The target is 5-hydroxyisourate hydrolase.

Target sequence: MSTLSTHILDISTGRPAQGVKIALEREGALVARGVTDDNGRIGELGAGTLAPGRYRLCAEIGEWFAASGRETLYLSAQIDFVIREAAGEHYHLPFLISPGGWSTYRGS

Starting nanobody sequence, numbered sequentially along the chain: QLQLVESGGGLVQAGGSLRLSCTASGSAVAMGWFRQGPGKEREFVAVIDLRRGRTYYVDSVKGRFTISRDNAKNTLYLQMNSLKSEDTAVYYCAAWTIGPKITSYWGKGTRVTVSS

Modelled complex:
Amino acid sequence: MSTLSTHILDISTGRPAQGVKIALEREGALVARGVTDDNGRIGELGAGTLAPGRYRLCAEIGEWFAASGRETLYLSAQIDFVIREAAGEHYHLPFLISPGGWSTYRGS
Amino acid sequence: QLQLVESGGGLVQAGGSLRLSCTASGSAVAMGWFRQGPGKEREFVAVIDLRRGRTYYVDSVKGRFTISRDNAKNTLYLQMNSLKSEDTAVYYCAAWTIGPKITSYWGKGTRVTVSS
Repeated sequence: MSTLSTHILDISTGRPAQGVKIALEREGALVARGVTDDNGRIGELGAGTLAPGRYRLCAEIGEWFAASGRETLYLSAQIDFVIREAAGEHYHLPFLISPGGWSTYRGS
Repeated sequence: QLQLVESGGGLVQAGGSLRLSCTASGSAVAMGWFRQGPGKEREFVAVIDLRRGRTYYVDSVKGRFTISRDNAKNTLYLQMNSLKSEDTAVYYCAAWTIGPKITSYWGKGTRVTVSS
């Protein structure tokens, strides 16, 4: 079974994005939810038991920016990815966010 | 661990231009510029996402300031045009890495004074 973590950095402030709601879906069904901690992190989403399949990791960045009075056209940031190997891989998928855009990469 | 060295600050007349440089000792996922004016808190100026090249600016500098980088020299630039007295500040280079924690690194700053 594989594991997943994420970090969210707000590059427009240089600070971790605390309090961002995160949802993880497998094959279109919700499998886990979380909220980023004061370091902008969710260390293990889905209780460390992720089966192979097609996943979507969704961060609700629109409401998060709105809570601090910052406008953005983005409602959420979404990463579609696949878990292929059942034997103990860890996936680290961070978000770099700003009101004007966002990006991801596979981290460690 | 990651060291940042700013240069290029100085005294300039309003309406003038200045280019700041920041050399980094290693890799980061993003780099940017912040500034702290007299009696004020440090405020965001500009940032670049080093993986995708996306930039973001505080509204007060849009159209006047340009952030850029030279990957071969591991150097970040801030071109400041049409300078105003309110741009007077110590300018700090910042960089971020993402590992077990998000870590920020800061330079010592370079002073910019805009005279009227």

All structures and binding effects described here are computed by a structure prediction model, and none has been measured in the laboratory.

The first variant carries R52→N in the binder's CDR2 loop, where the arginine only grazes target S103 and T104. The substitution is computed to be unfavorable. The variant cannot be placed on the target with confidence, and such marginal contacts by the arginine do not explain why. The starting design remains the parent, the best design so far and the basis of the next variant.

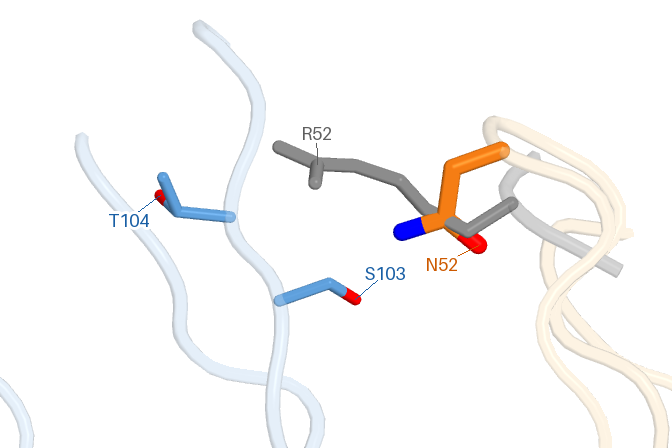
R52→N beside target S103 and T104, with the old side chain in gray, the new one in orange and target residues in blue. Throughout, dashed lines are the polar contacts of just the one model drawn; the text goes by what most predictions agree on, which may be fewer bonds.

V47→L lengthens a side chain at the base of CDR2 that rests against target I11. The result is a predicted loss, and no reliable binding arrangement emerges. Leucine is also hydrophobic but branches further from the backbone, so the difficulty may be one of shape.

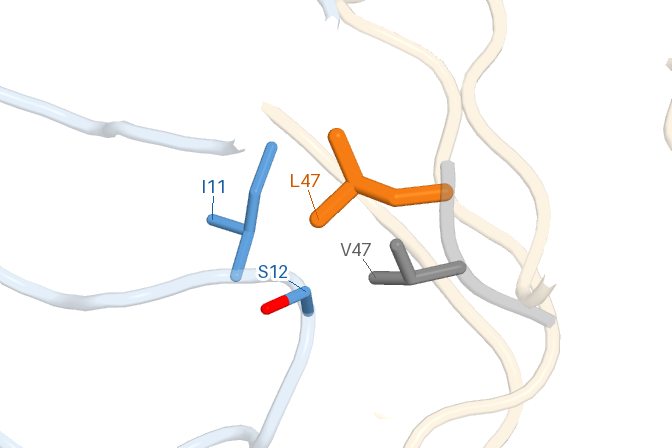
V47→L with target I11 and S12.

In CDR3, binder I102 lies against H7, L9 and P16, all in strands of the target. I102→M is computed to be unfavorable and leaves the binder's position uncertain. A flexible, unbranched methionine may fill this site less well than the compact isoleucine.

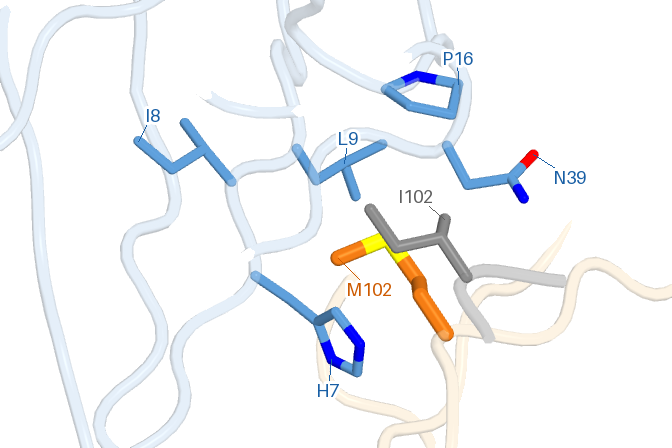
I102→M with target H7, I8, L9, P16 and N39.

D49→N removes the charge from a CDR2 residue that hydrogen-bonds to target S103. A predicted loss follows, with no dependable model of the complex. The two side chains are nearly the same size, which suggests that the site depends on aspartate's charge or on its ability to accept hydrogen bonds through either oxygen.

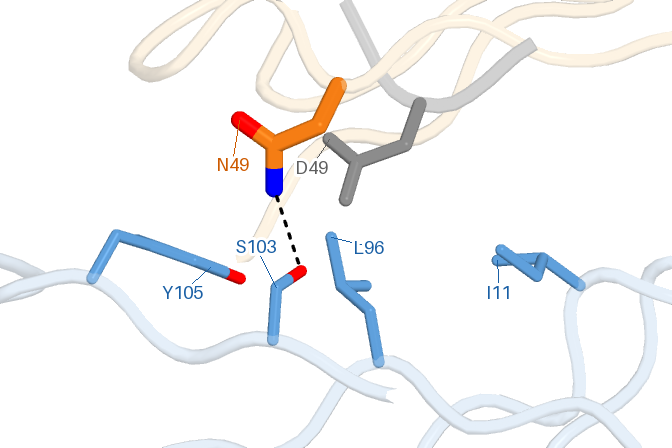
D49→N with target I11, L96, S103 and Y105.

Further along CDR2, R54→I replaces an arginine that hydrogen-bonds to the backbone of target G100. This substitution is computed to be favorable, and the variant becomes the parent. The isoleucine settles against target G101 and W102. Elsewhere, binder A30 meets target I11, while binder I98 leaves target P94. Nonpolar packing on this strand is probably worth more than a hydrogen bond from a long, mobile side chain that water can satisfy equally well.

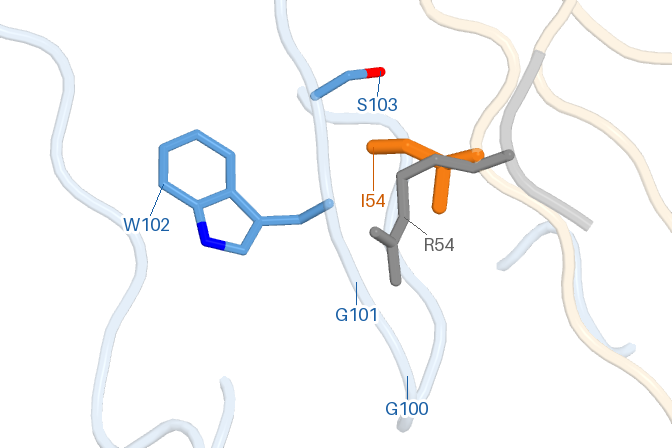
R54→I with target G100, G101, W102 and S103.

R52→S shortens an arginine that, in the new parent, leans on target S103. It brings a large predicted gain and is carried forward. The serine hardly reaches S103, so direct contacts do not account for the gain. Removing the arginine is unlikely to be the whole reason, since asparagine was unfavorable here, although in a different parent. A very small side chain may suit the conformation of the loop.

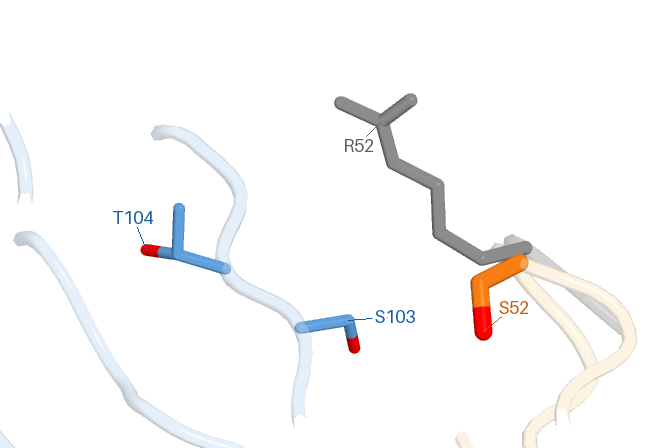
R52→S with target S103 and T104.

Binder K101, in CDR3, rests on N39 in a target loop. With K101→T the outcome is a predicted loss. Threonine makes only glancing contact with target H7 and N39, and it is probably too short to reproduce the packing offered by the lysine's long chain.

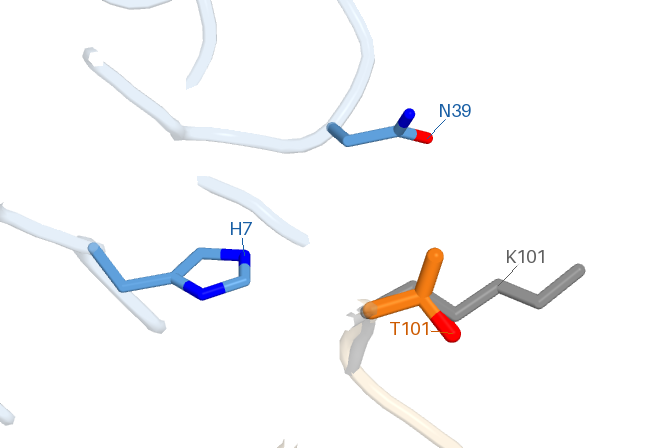
K101→T with target H7 and N39.

K101→E reverses the charge of the same lysine next to target N39. It is computed to be unfavorable, so lysine stays. Glutamate merely brushes target H7 and N39, and the backbone of binder P100 loses a hydrogen bond to N39. Because neutral and acidic replacements both fall short, the loss of lysine's reach or positive charge is a likelier cause than the added negative charge alone.

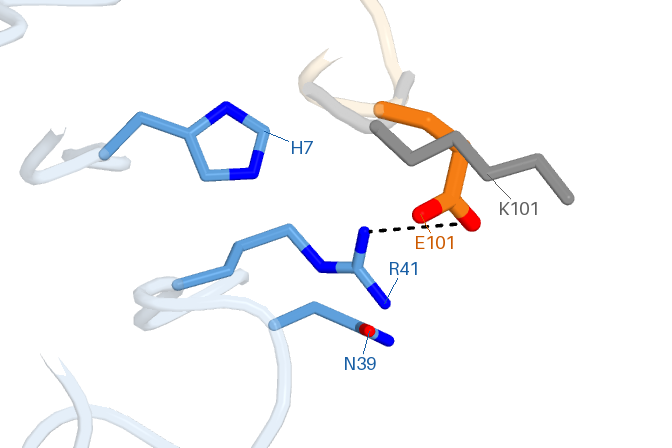
K101→E with target H7, N39 and R41.

Back in CDR2, R51→I changes a residue that lies against target Y105. This yields a predicted gain and a new parent. Isoleucine keeps the Y105 contact and adds target L96, plausibly because a branched hydrocarbon suits this aromatic and aliphatic patch better than a charged group does. The gain comes even though binder I54 parts from target W102 and the backbone of binder P100 gives up its hydrogen bond to target N39.

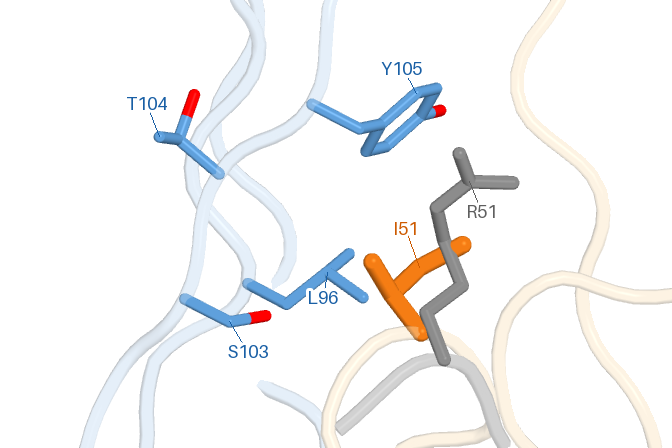
R51→I with target L96, S103, T104 and Y105.

I102→E puts a carboxylate where the binder's isoleucine meets target H7, L9 and P16. The predicted loss is large. Glutamate holds no consistent contact with the target, binder I98 shifts from target H7 to Y105, and binder I51 loses target L96. The cost of stripping water from a charge on this largely nonpolar surface probably displaces CDR3, with effects that spread to CDR2.

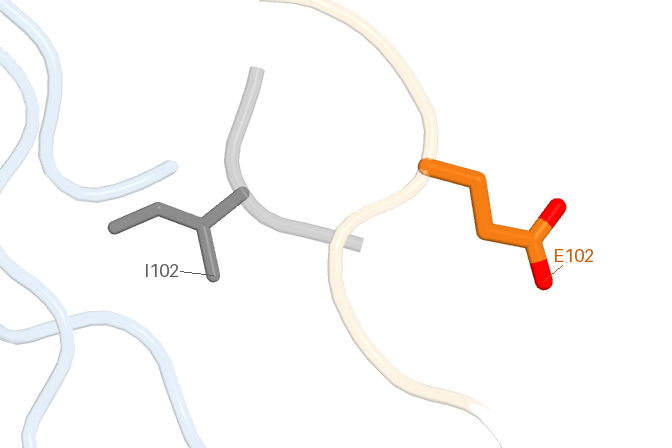
I102→E, with the parent binder superimposed on the variant's pose.

Near the start of CDR3, W96→D replaces a tryptophan that covers target L9 and G14 and hydrogen-bonds to the G14 backbone. The substitution is computed to be strongly unfavorable, and no trustworthy placement of the binder is found. Aspartate has neither the broad ring nor the hydrogen-bond donor of the indole, so it likely removes an anchor of the interface.

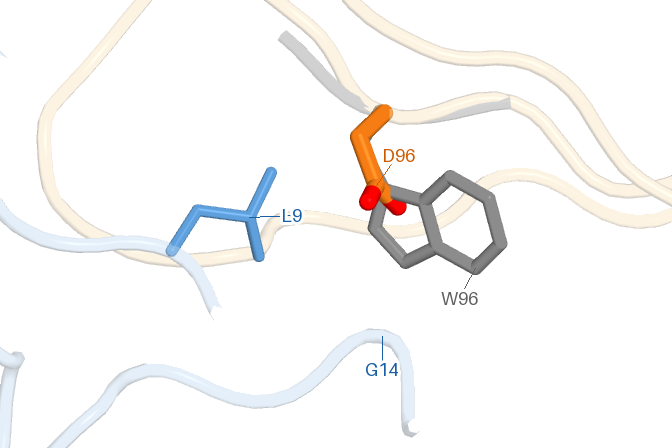
W96→D with target L9 and G14, the variant superimposed on the parent's pose.

I98→V trims a carbon from a CDR3 side chain in contact with target H7. The change amounts to a predicted loss. Valine still touches H7, and the backbone of binder G99 gains a hydrogen bond to that histidine. These contacts offer no clear explanation, although the smaller side chain may bury less surface.

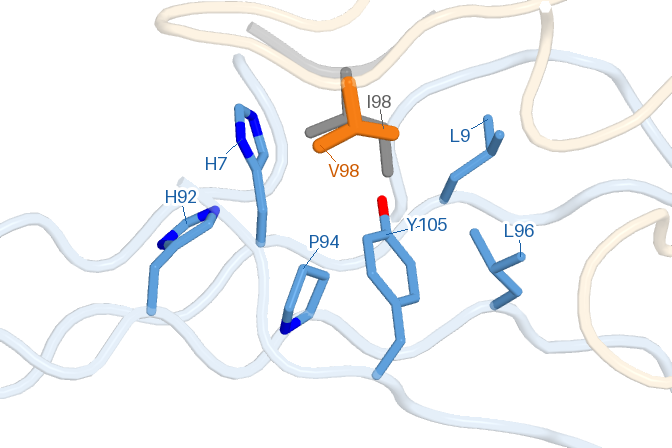
I98→V with target H7, L9, H92, P94, L96 and Y105.

I102→L exchanges the isoleucine on target H7, L9 and P16 for its isomer. A large predicted loss results. Leucine retains L9 and P16 but no longer engages H7. With size and hydrophobicity essentially unchanged, the position of the branch appears to determine how well the side chain fits this surface.

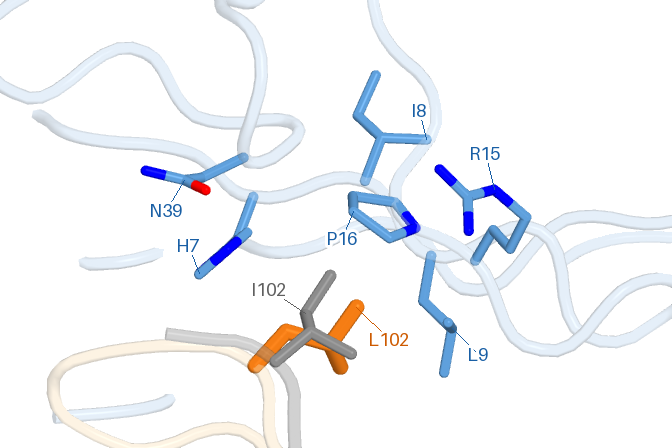
I102→L with target H7, I8, L9, R15, P16 and N39.

I102→T keeps isoleucine's branching at the β-carbon while presenting a smaller, polar group to target H7, L9 and P16. It is computed to be highly unfavorable. Threonine hydrogen-bonds to H7 and stays against L9 but loses P16, while the backbone of binder G99 gains a hydrogen bond to target R41. The added polar interactions seem to be poor compensation for incomplete nonpolar coverage.

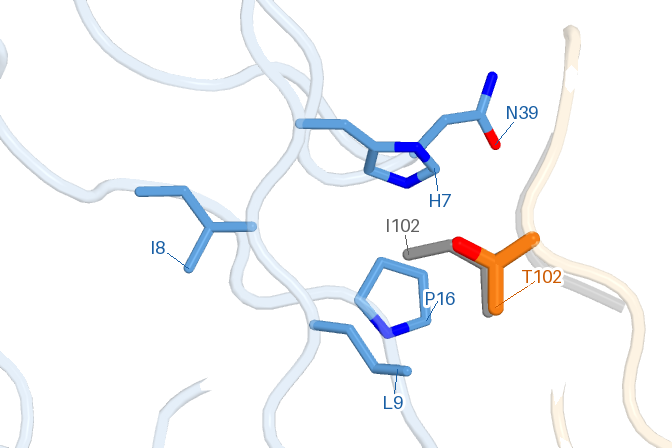
I102→T with target H7, I8, L9, P16 and N39.

In CDR2, I51→P alters the residue that spans target L96 and Y105. This variant shows a predicted loss. Proline touches the same target residues, so the cause is not evident from the contacts. Its ring restricts the backbone and removes an amide hydrogen, either of which could disturb the loop.

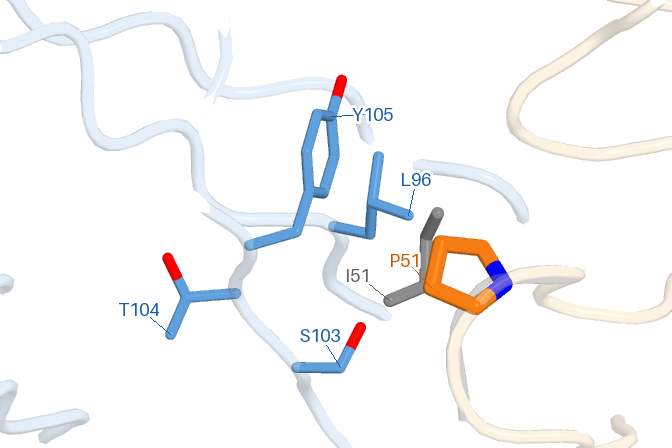
I51→P with target L96, S103, T104 and Y105.

I98→W introduces a bulky aromatic group where the binder's isoleucine touches target H7. The predicted loss is large, although tryptophan spreads over target H7, I8, L9, P94 and L96 and hydrogen-bonds to target Y105. Binder K101 and the backbones of binder P100 and I102 also engage target N39, whereas binder V29 loses target Y105. Accommodating the ring may strain CDR3 or disturb neighboring packing, but the contacts do not settle the cause. A broader footprint need not mean better predicted binding.

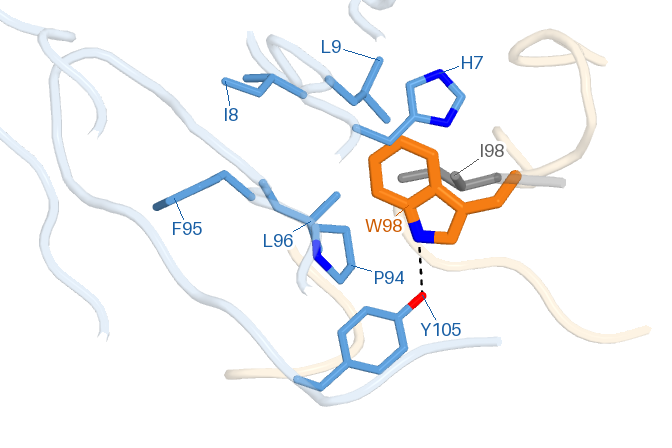
I98→W with target H7, I8, L9, P94, F95, L96 and Y105.

V47→L recurs, now in the parent with the altered CDR2, where the valine still sits against target I11. Here it is computed to be strongly unfavorable. Leucine maintains contact with I11, but binder A30 is separated from that residue. The longer side chain may hold the target loop away from the binder, which would fit the predicted losses in both parents.

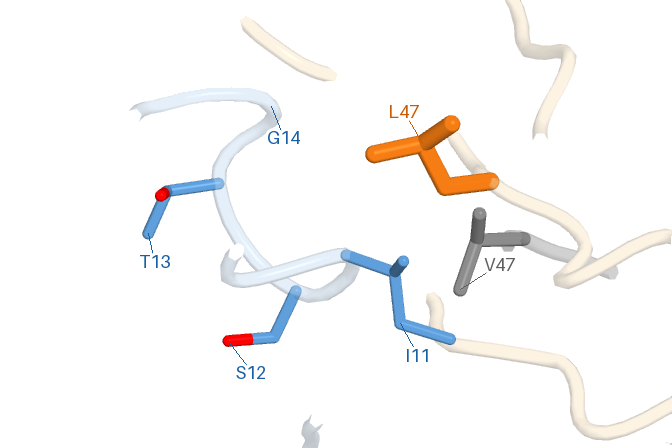
V47→L with target I11, S12, T13 and G14.

The best design overall carries R51→I + R52→S + R54→I. It represents a large predicted gain over the start, and its interface is modelled with confidence.

Final sequence: QLQLVESGGGLVQAGGSLRLSCTASGSAVAMGWFRQGPGKEREFVAVIDLISGITYYVDSVKGRFTISRDNAKNTLYLQMNSLKSEDTAVYYCAAWTIGPKITSYWGKGTRVTVSS

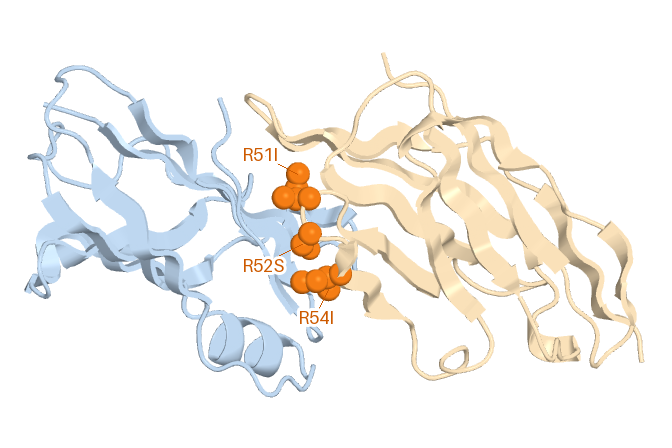
The whole final complex, with the target in pale blue, the binder in pale orange and the side chains that differ from the start as orange spheres.

Against this target, the predictions favor closely fitted nonpolar side chains supported by specific hydrogen bonds. In CDR3, binder W96 and I102 cover the target surface formed by H7, L9, G14 and P16. Position 96 is best served by an aromatic ring that can also donate a hydrogen bond. Position 102 favors isoleucine itself over flexible, differently branched, polar or charged alternatives. Binder position 98, on target H7, prefers isoleucine to both valine and tryptophan. Lysine is preferred to threonine or glutamate at binder position 101, although it is not among the final interface contacts.

In CDR2, the predictions favor isoleucine at position 51, against target L96 and Y105, and at position 54, against target G101. Serine is preferred at binder position 52 and aspartate at 49, where it hydrogen-bonds to target S103. A compact valine at binder position 47 shares target I11 with binder A30. The interface is completed by binder V29 on target L96 and Y105, binder F44 on target S12, and binder Y56 on target S12 and S98 to G100, though these positions are not varied.

The predictions disfavor arginine at binder positions 51, 52 and 54, asparagine at 49 or 52, proline at 51, acidic residues at 96 or 102, and added bulk at 47 or 98. Even conservative exchanges among valine, leucine and isoleucine carry predicted losses, so this target appears to select for side-chain shape as well as hydrophobicity.